# Editing a nanobody against a dehydratase medium subunit

The starting design was a 125-residue nanobody set against a helix and a neighbouring strand of its target, a dehydratase medium subunit from Bacillota. Nothing was assayed: all structures and effects on binding are a model's predictions.

Target sequence: MRAYEEIKPAVVIYCEDENAGSAYLNRICEGLEEEGVPFEVVIKSGDEPEFMAQNAARDSRIGIGIFLGRDGTCLLQHTKMPYNMPVMKIHGRLASAGDYRRLGANAARLAKNVPLSF

Starting nanobody: QVQLVESGGGVVQPGRSLRLSCAASGSNFSILRMGWYRQAPGKQRELVASIFSESGSTNYADSVKGRFTISRDNSKNTMYLQMNSLKPEDTAVYYCYARVFLRDGEILRYNTEYWGQGTQVTVSS

Predicted structure:
């Protein structure tokens, strides 16, 4: 009946409150869902996107984190990367909806050890 | 916290149409994806169609492409399945499902799936 799920391999998304349920968040999650990789979303605020993405990756058992800021700036990070060298970065003011879906898909591909396409 | 209510099932002759509806209700949720599965007697449950709420991206089983159309009305948290050119092989119980965000304070829970109780569609002469 009850299974103890002590640790799950999940991408961790830190999302500022302004983006809870936003189109940005939904597009990222569509990318992850299409690739079939589990994820968790946590509402957190912070001034430094690179540190936020690093912290999200540290919260992930598989070392993969995403930070989505209130302005749409979005970073994909892995614990093995320096904090200032995210795997991908979206600049919110210049981004398209497809960029967010691609970032979510790449997070999933990273979790599955499949080569990324930049 | 989320309830899905299906409607629109019934008995029709081959070649006719039916429209299924699924309305989602509850509190502190938002929908990422909705869809329909179906299960005929003695067969495995199969995906029929799904739609993402934000992008509107759809996915269809090969057996229904060109005949079925999924759509949504986000203002009512309702999705529809227009089933045209129905065949006896479409006979099944149709279940709506939704994948949602549940907001509990500062936590968004995503892995939550909700299922309707099913509606019977029967296509027979």
């Amino acid at each position: 009946m009850r299974a103890y799920e002590e640790i799950k391999p999940a991408v961790v998304i830190y999302c500022e409150d302004e983006n809870a349920g936003s189109a940005y968040l939904n597009r990222i999650c569509e990318g992850l869902e299409e690739e079939g990789v589990p994820f968790e979303v946590v509402i957190k605020s912070g001034d430094e996107p690179e540190f936020m993405a690093q912290n999200a990756a540290r919260d992930s058992r598989i070392g993969i984190g995403i930070f989505l800021g209130r302005d749409g700036t979005c970073l994909l990070q892995h614990t093995k990367m320096p904090y200032n060298m995210p795997v991908m970065k979206i600049h919110g003011r210049l981004a398209s909806a497809g960029d967010y879906r691609r970032l979510g898909a790449n997070a999933a591909r990273l979790a599955k050890n499949v080569p990324l396409s930049f | 916290q989320v309830q899905l209510v299906e409607s629109g099932g019934g008995v029709v002759q081959p070649g006719r149409s039916l429209r299924l509806s699924c309305a989602a209700s509850g509190s502190n949720f938002s929908i990422l994806r909705m869809g329909w599965y179906r299960q005929a007697p003695g067969k495995q449950r199969e995906l029929v169609a799904s739609i993402f709420s934000e992008s509107g991206s759809t996915n269809y089983a090969d057996s229904v492409k060109g005949r079925f159309t999924i759509s949504r009305d986000n203002s009512k948290n309702t999705m529809y399945l227009q089933m045209n050119s129905l065949k006896p092989e479409d006979t099944a119980v149709y279940y709506c499902y939704a994948r949602v965000f549940l907001r509990d304070g500062e936590i968004l829970r995503y892995n939550t799936e909700y299922w309707g109780q099913g509606t019977q569609v029967t296509v027979s002469s």

Numbering is sequential along each chain, not an antibody scheme. Residues are the binder's unless identified as the target's.

Along the helix, CDR1's L32 touched target C29, while CDR2's F52, E54 and S55 covered target A23, N26, R27, E30 and E33. R33 and R99 formed salt bridges with target E33, and Y110 hydrogen-bonded to it. CDR3 followed the strand, pairing the backbones of E106 and L108 with target I43 and V41.

## Design 1

The variant with I31→T, S55→R, F101→L and L108→F showed a large loss in predicted binding against the starting design, which remained the current lead.

It could not be placed reliably. S55 had hydrogen-bonded to target E30, and L108 had rested against target A20 and V41. Bulkier replacements may have crowded these sites, but no edit was isolated.

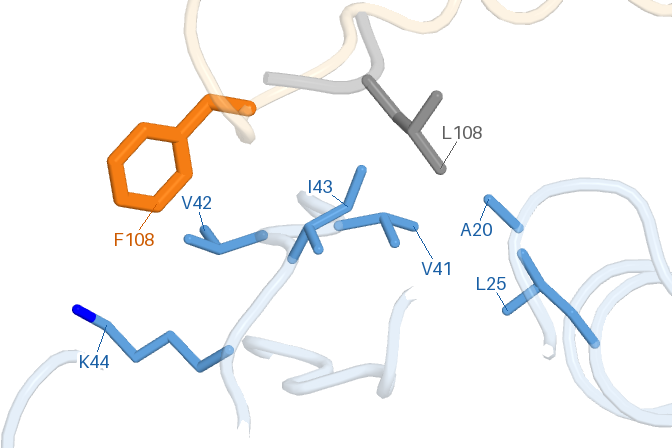
L108→F overlaid on the earlier pose near target A20, L25, V41 and I43, with the old side chain gray, the new orange and the target blue. Here and below, any dashes link polar atoms that lie close in one sampled model; only those that persist from model to model count as bonds in the text.

## Design 2

The E54→D, R99→T form was predicted to grip less tightly than the current lead.

Its position was uncertain. Aspartate shortened a side chain that had reached target A23, N26 and R27, while threonine removed a charge paired with target E33. Either could have mattered.

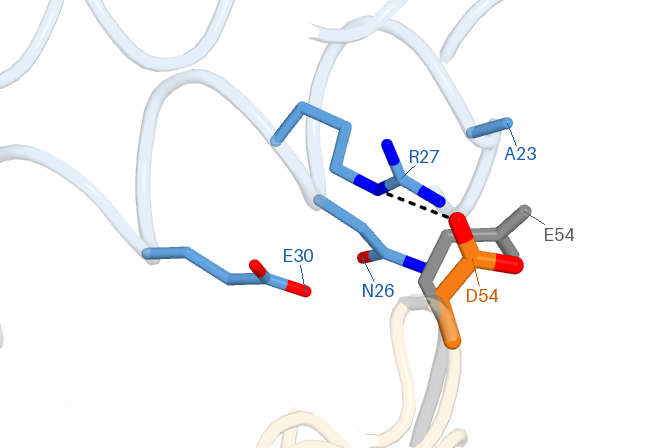
E54→D beside target A23, N26, R27 and E30.

## Design 3

The binder bearing L108→D and Y110→L underperformed the current lead in modelled binding.

No dependable pose emerged. Aspartate brought charge to a position facing nonpolar target A20 and V41, a plausible burial penalty. Leucine lacked tyrosine's hydroxyl for bonding to target E33.

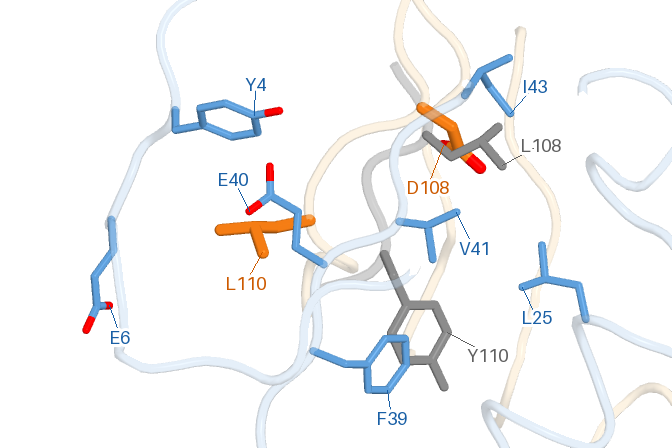
L108→D and Y110→L near target F39, E40, V41 and I43.

## Design 4

For F101→L alone, the predicted result was a gain in binding, making it the current lead.

This CDR3 side chain kept its contact with target C29 and exchanged target F39 for target L25. S30 gained a hydrogen bond to target N26, while E54 and the S53 backbone engaged target E30. The smaller residue may have let the loops settle differently against the helix.

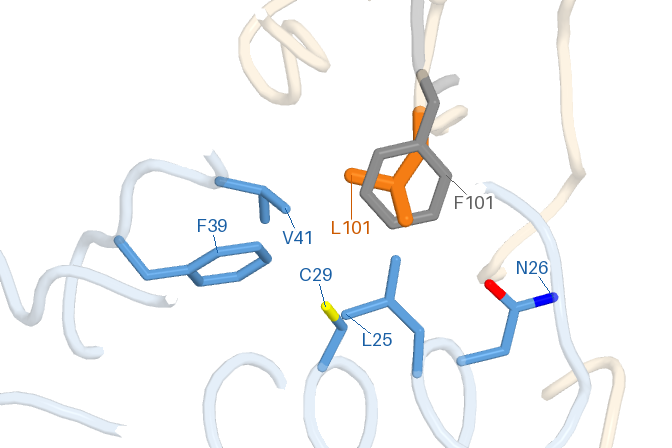
F101→L among target L25, C29 and F39.

## Design 5

With L101→F and R103→P, the binder was expected to hold far less tightly than the current lead.

Its placement was unresolved. Besides undoing the preceding edit, it removed the arginine that had paired with target D17 and touched target I43. Proline may also have distorted CDR3.

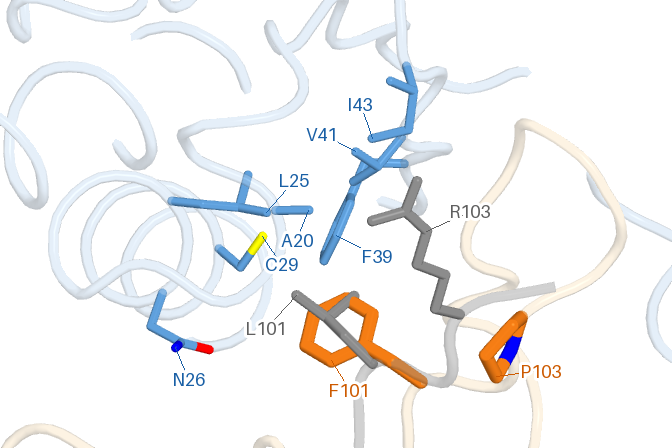
L101→F and R103→P near target L25, C29, F39 and I43.

## Design 6

The binder carrying R99→G, D104→E, E106→D and E113→K outperformed the current lead in predicted binding, and all four CDR3 edits were kept.

G99 gave up the salt bridge to target E33, so that bridge was dispensable here. D106 retained the backbone bond to target I43 and, like L108, now nestled against that residue. L32 reached target E30. Positions 104 and 113 had no lasting contacts before or after, though lysine might suit this acidic surface. No single edit can take the credit.

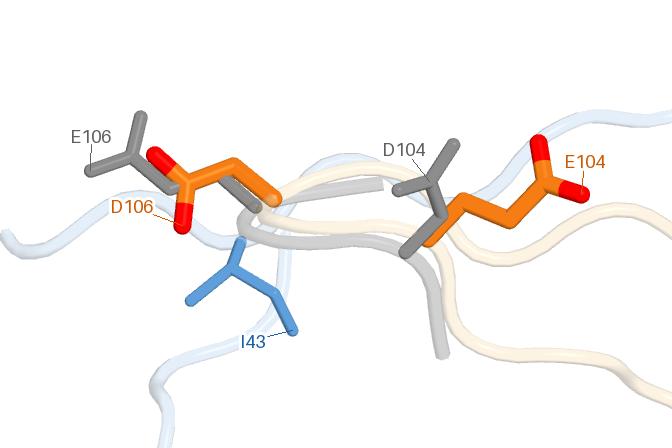
E106→D and D104→E shown with target I43.

## Design 7

Computed binding for the D106→Q, Y110→W variant fell below that of the current lead.

Both positions kept their partners: target I43 for Q106, and target E33 and F39 for W110. However, L32 lost target E30 and I107 lost target V42, suggesting that the larger side chains shifted the fit elsewhere.

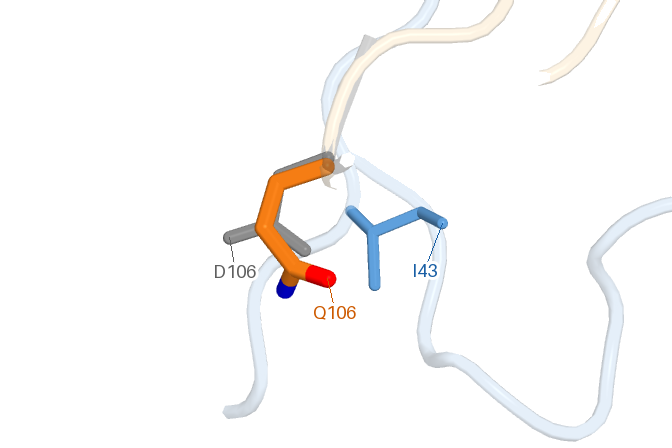
D106→Q beside target I43.

## Design 8

The F52→I, L108→D form had a far weaker predicted grip than the current lead.

It found no trustworthy placement. F52's ring had spanned target E30, E33 and E34, and L108 had covered target A20, V41 and I43. Losing a broad ring while bringing charge to a nonpolar patch may have undermined both sides of the interface.

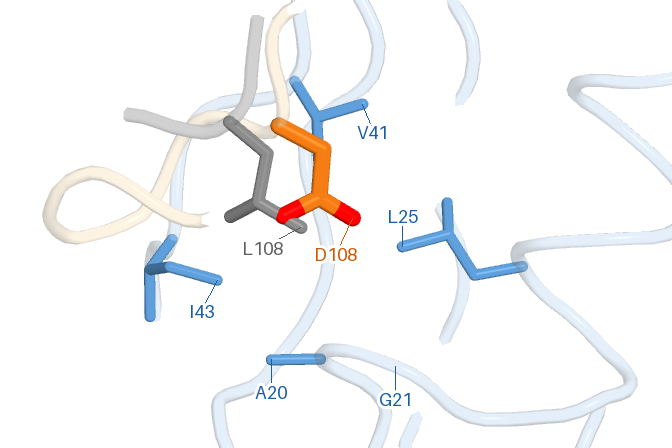
L108→D overlaid on the earlier pose near target A20, V41 and I43.

## Design 9

The binder with L32→A and R109→D fell far short of the current lead in modelled binding.

Where it sat was unclear. Alanine removed most of a side chain touching target N26, C29 and E30. Aspartate reversed the charge that had paired with target E40, probably turning attraction into repulsion.

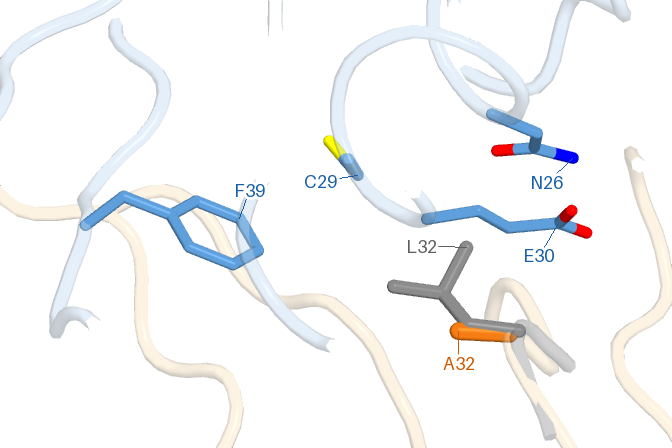
L32→A overlaid on the earlier pose near target N26, C29 and E30.

## Design 10

N28→I with L102→V brought a predicted gain in binding, and this design became the current lead.

Neither position contacted the target consistently, before or after. Elsewhere, F29 met target A20 and G21, and E54 replaced S30 in hydrogen-bonding to target N26, while L32 and E54 lost packing against target E30. The loops may have rearranged, but these exchanges do not clearly explain the gain.

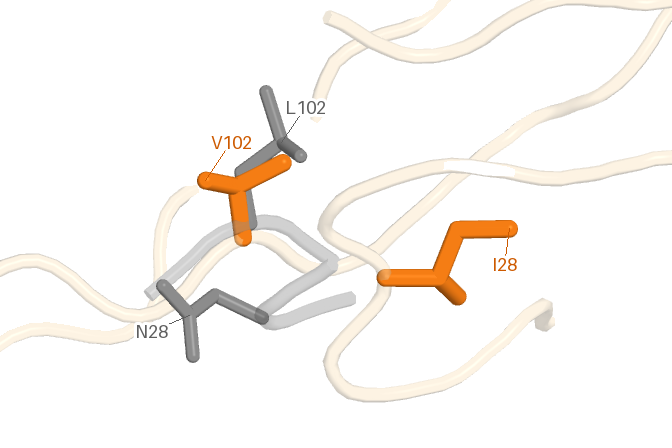
N28→I and L102→V, with the old binder overlaid on the new pose and no target residue near enough to draw.

## Design 11

The L32→Q, R33→N form was modelled as gripping far less tightly than the current lead.

Q32 hydrogen-bonded to target N26 but lost leucine's packing there and on target C29. N33 still touched target E33, without a salt bridge. S53 and S55 also lost hydrogen bonds to target E30 and R101, respectively. Together, the neutral amides seemed poor substitutes for nonpolar bulk and positive charge.

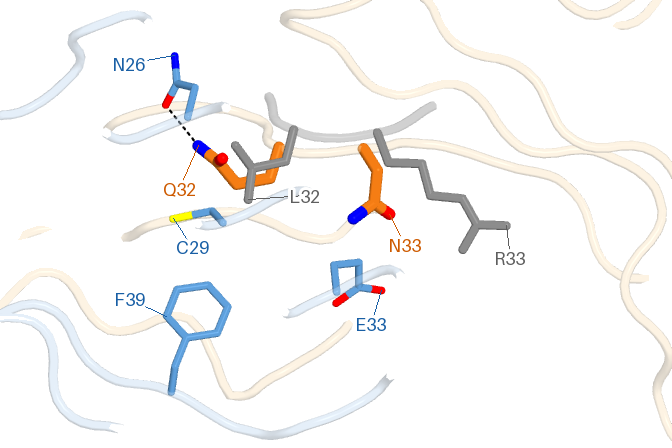
L32→Q and R33→N near target N26, C29 and E33.

## Design 12

The binder bearing Y97→T and L108→Y greatly underperformed the current lead in predicted binding.

Position 97 lost only a glancing contact with target E33. Y108 preserved the backbone bond to target V41 and packing on target V41 and I43, while S30 and L32 gained contacts. The contacts therefore leave this loss unexplained.

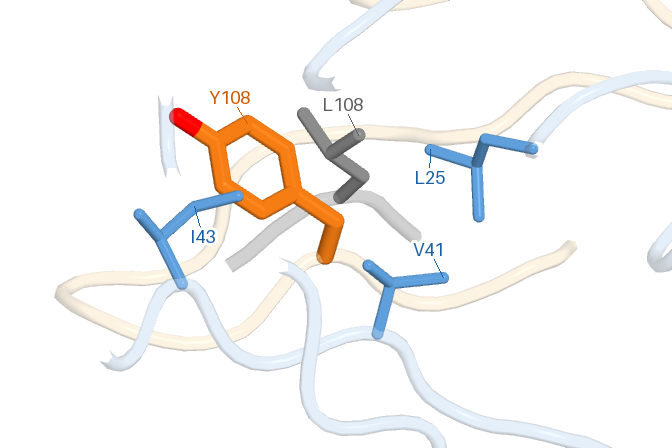
L108→Y beside target L25, V41 and I43.

## Design 13

For F52→N with L108→V, the computed result was a large loss of binding against the current lead.

N52 hydrogen-bonded to target E34 but packed only against target E30, and S55 lost hydrogen bonds to target E30 and R101. V108 kept its backbone pairing but no longer reached target I43. Reduced coverage by either smaller residue could have contributed.

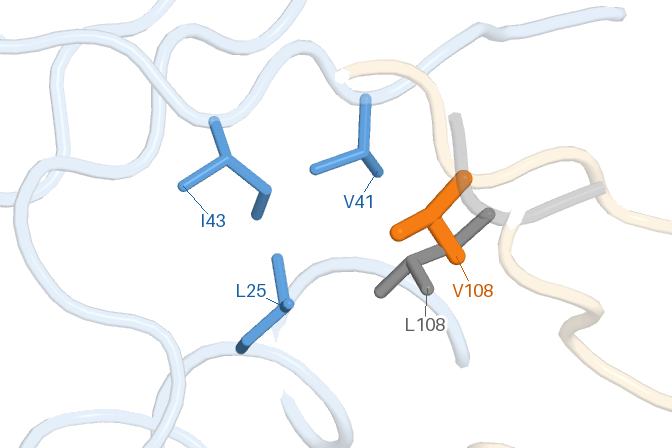
L108→V beside target L25, V41 and I43.

## Design 14

The L101→F, D106→T form was predicted to grip more tightly and became the current lead.

By now L101 only grazed target N26 and F39, whereas phenylalanine lay against target C29 and F39. T106 kept the backbone bond to target I43, and threonine generally suits strands. L32 added target E30 and E33, and L108 regained target A20, although S53 lost its backbone bond to target E30.

Because leucine won in design 4, the preference at 101 may depend on its surroundings, or T106 may have supplied the gain.

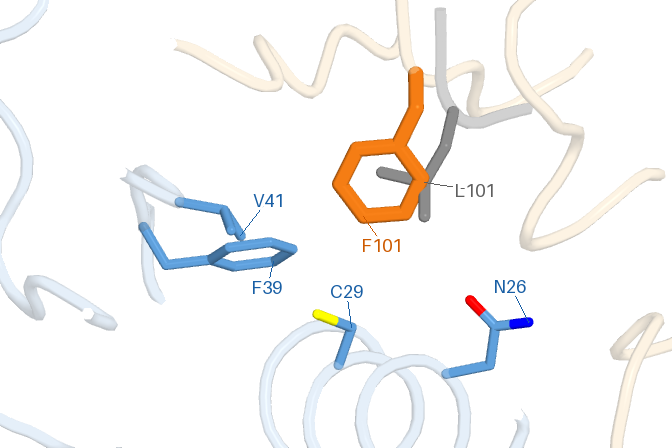
L101→F among target N26, C29, F39 and V41.

## Design 15

The binder carrying R109→S and Y110→I performed far below the current lead in modelled binding.

Serine lost the salt bridge to target E40. Isoleucine still touched target F39 but lost both packing and hydrogen bonding with target E33. L32 and E54 also lost interactions with target N26. Giving up partners for both glutamates plausibly contributed.

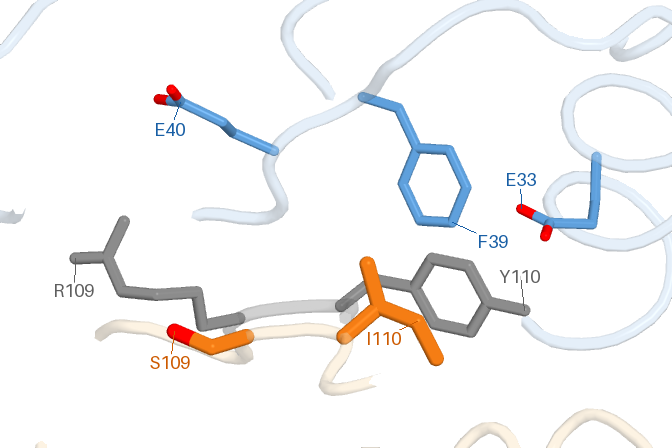
Y110→I and R109→S near target E33, F39 and E40.

## Design 16

Predicted binding for K113→R was roughly level with the current lead, which was retained.

Lysine had only brushed target E5, and arginine made no persistent contact, consistent with a peripheral position accepting either positive residue.

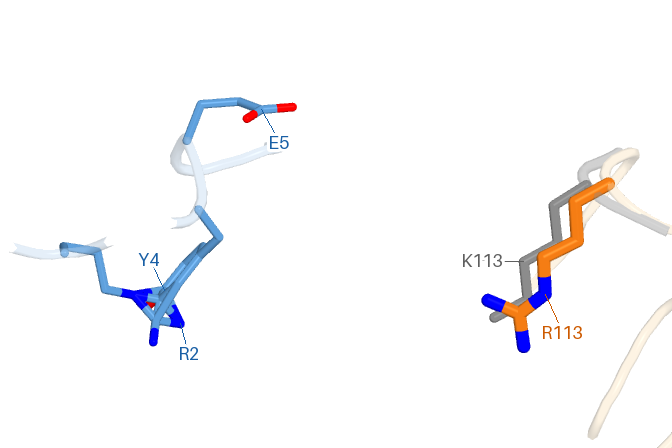
K113→R near target R2, Y4 and E5.

## The best design

Design 14 was best overall, with far better predicted binding than the start. It carried N28→I, R99→G, L102→V, D104→E, E106→T and E113→K, with F101 restored.

Final sequence: QVQLVESGGGVVQPGRSLRLSCAASGSIFSILRMGWYRQAPGKQRELVASIFSESGSTNYADSVKGRFTISRDNSKNTMYLQMNSLKPEDTAVYYCYAGVFVREGTILRYNTKYWGQGTQVTVSS

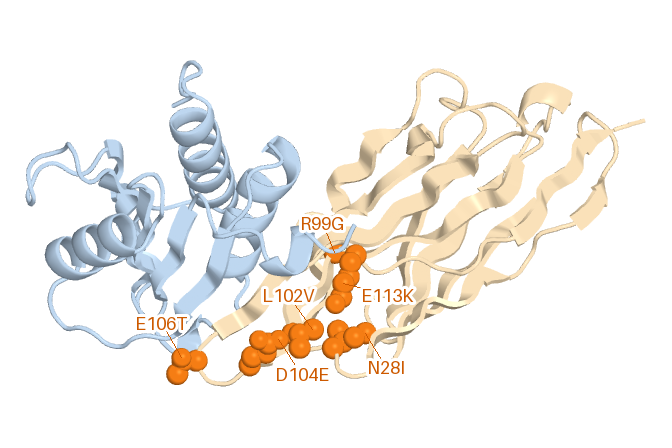
The final complex, with the target pale blue, the binder pale orange and side chains differing from the start as orange spheres.

## What this target wants

The predictions favor nonpolar packing surrounded by partners for the target's acidic residues, though most evidence came from combined edits. On the helix, they favor leucine at 32 against target C29, a broad ring at 52, and serine at 55 bonding to target E30. Position 101 accepted leucine or phenylalanine.

Along the strand, they favor backbone pairing at 106 and 108, with leucine at 108 covering target V41 and I43. Arginines at 33, 103 and 109 complement target E33, D17 and E40, respectively, while tyrosine at 110 both bonds to target E33 and covers target F39.

They argue against removing those arginines, shrinking 32 or 52, replacing Y110, or making 108 charged, aromatic or shorter. The lasting edits lay mostly outside the main contacts, so the predictions favor preserving this core while varying the loop residues around it.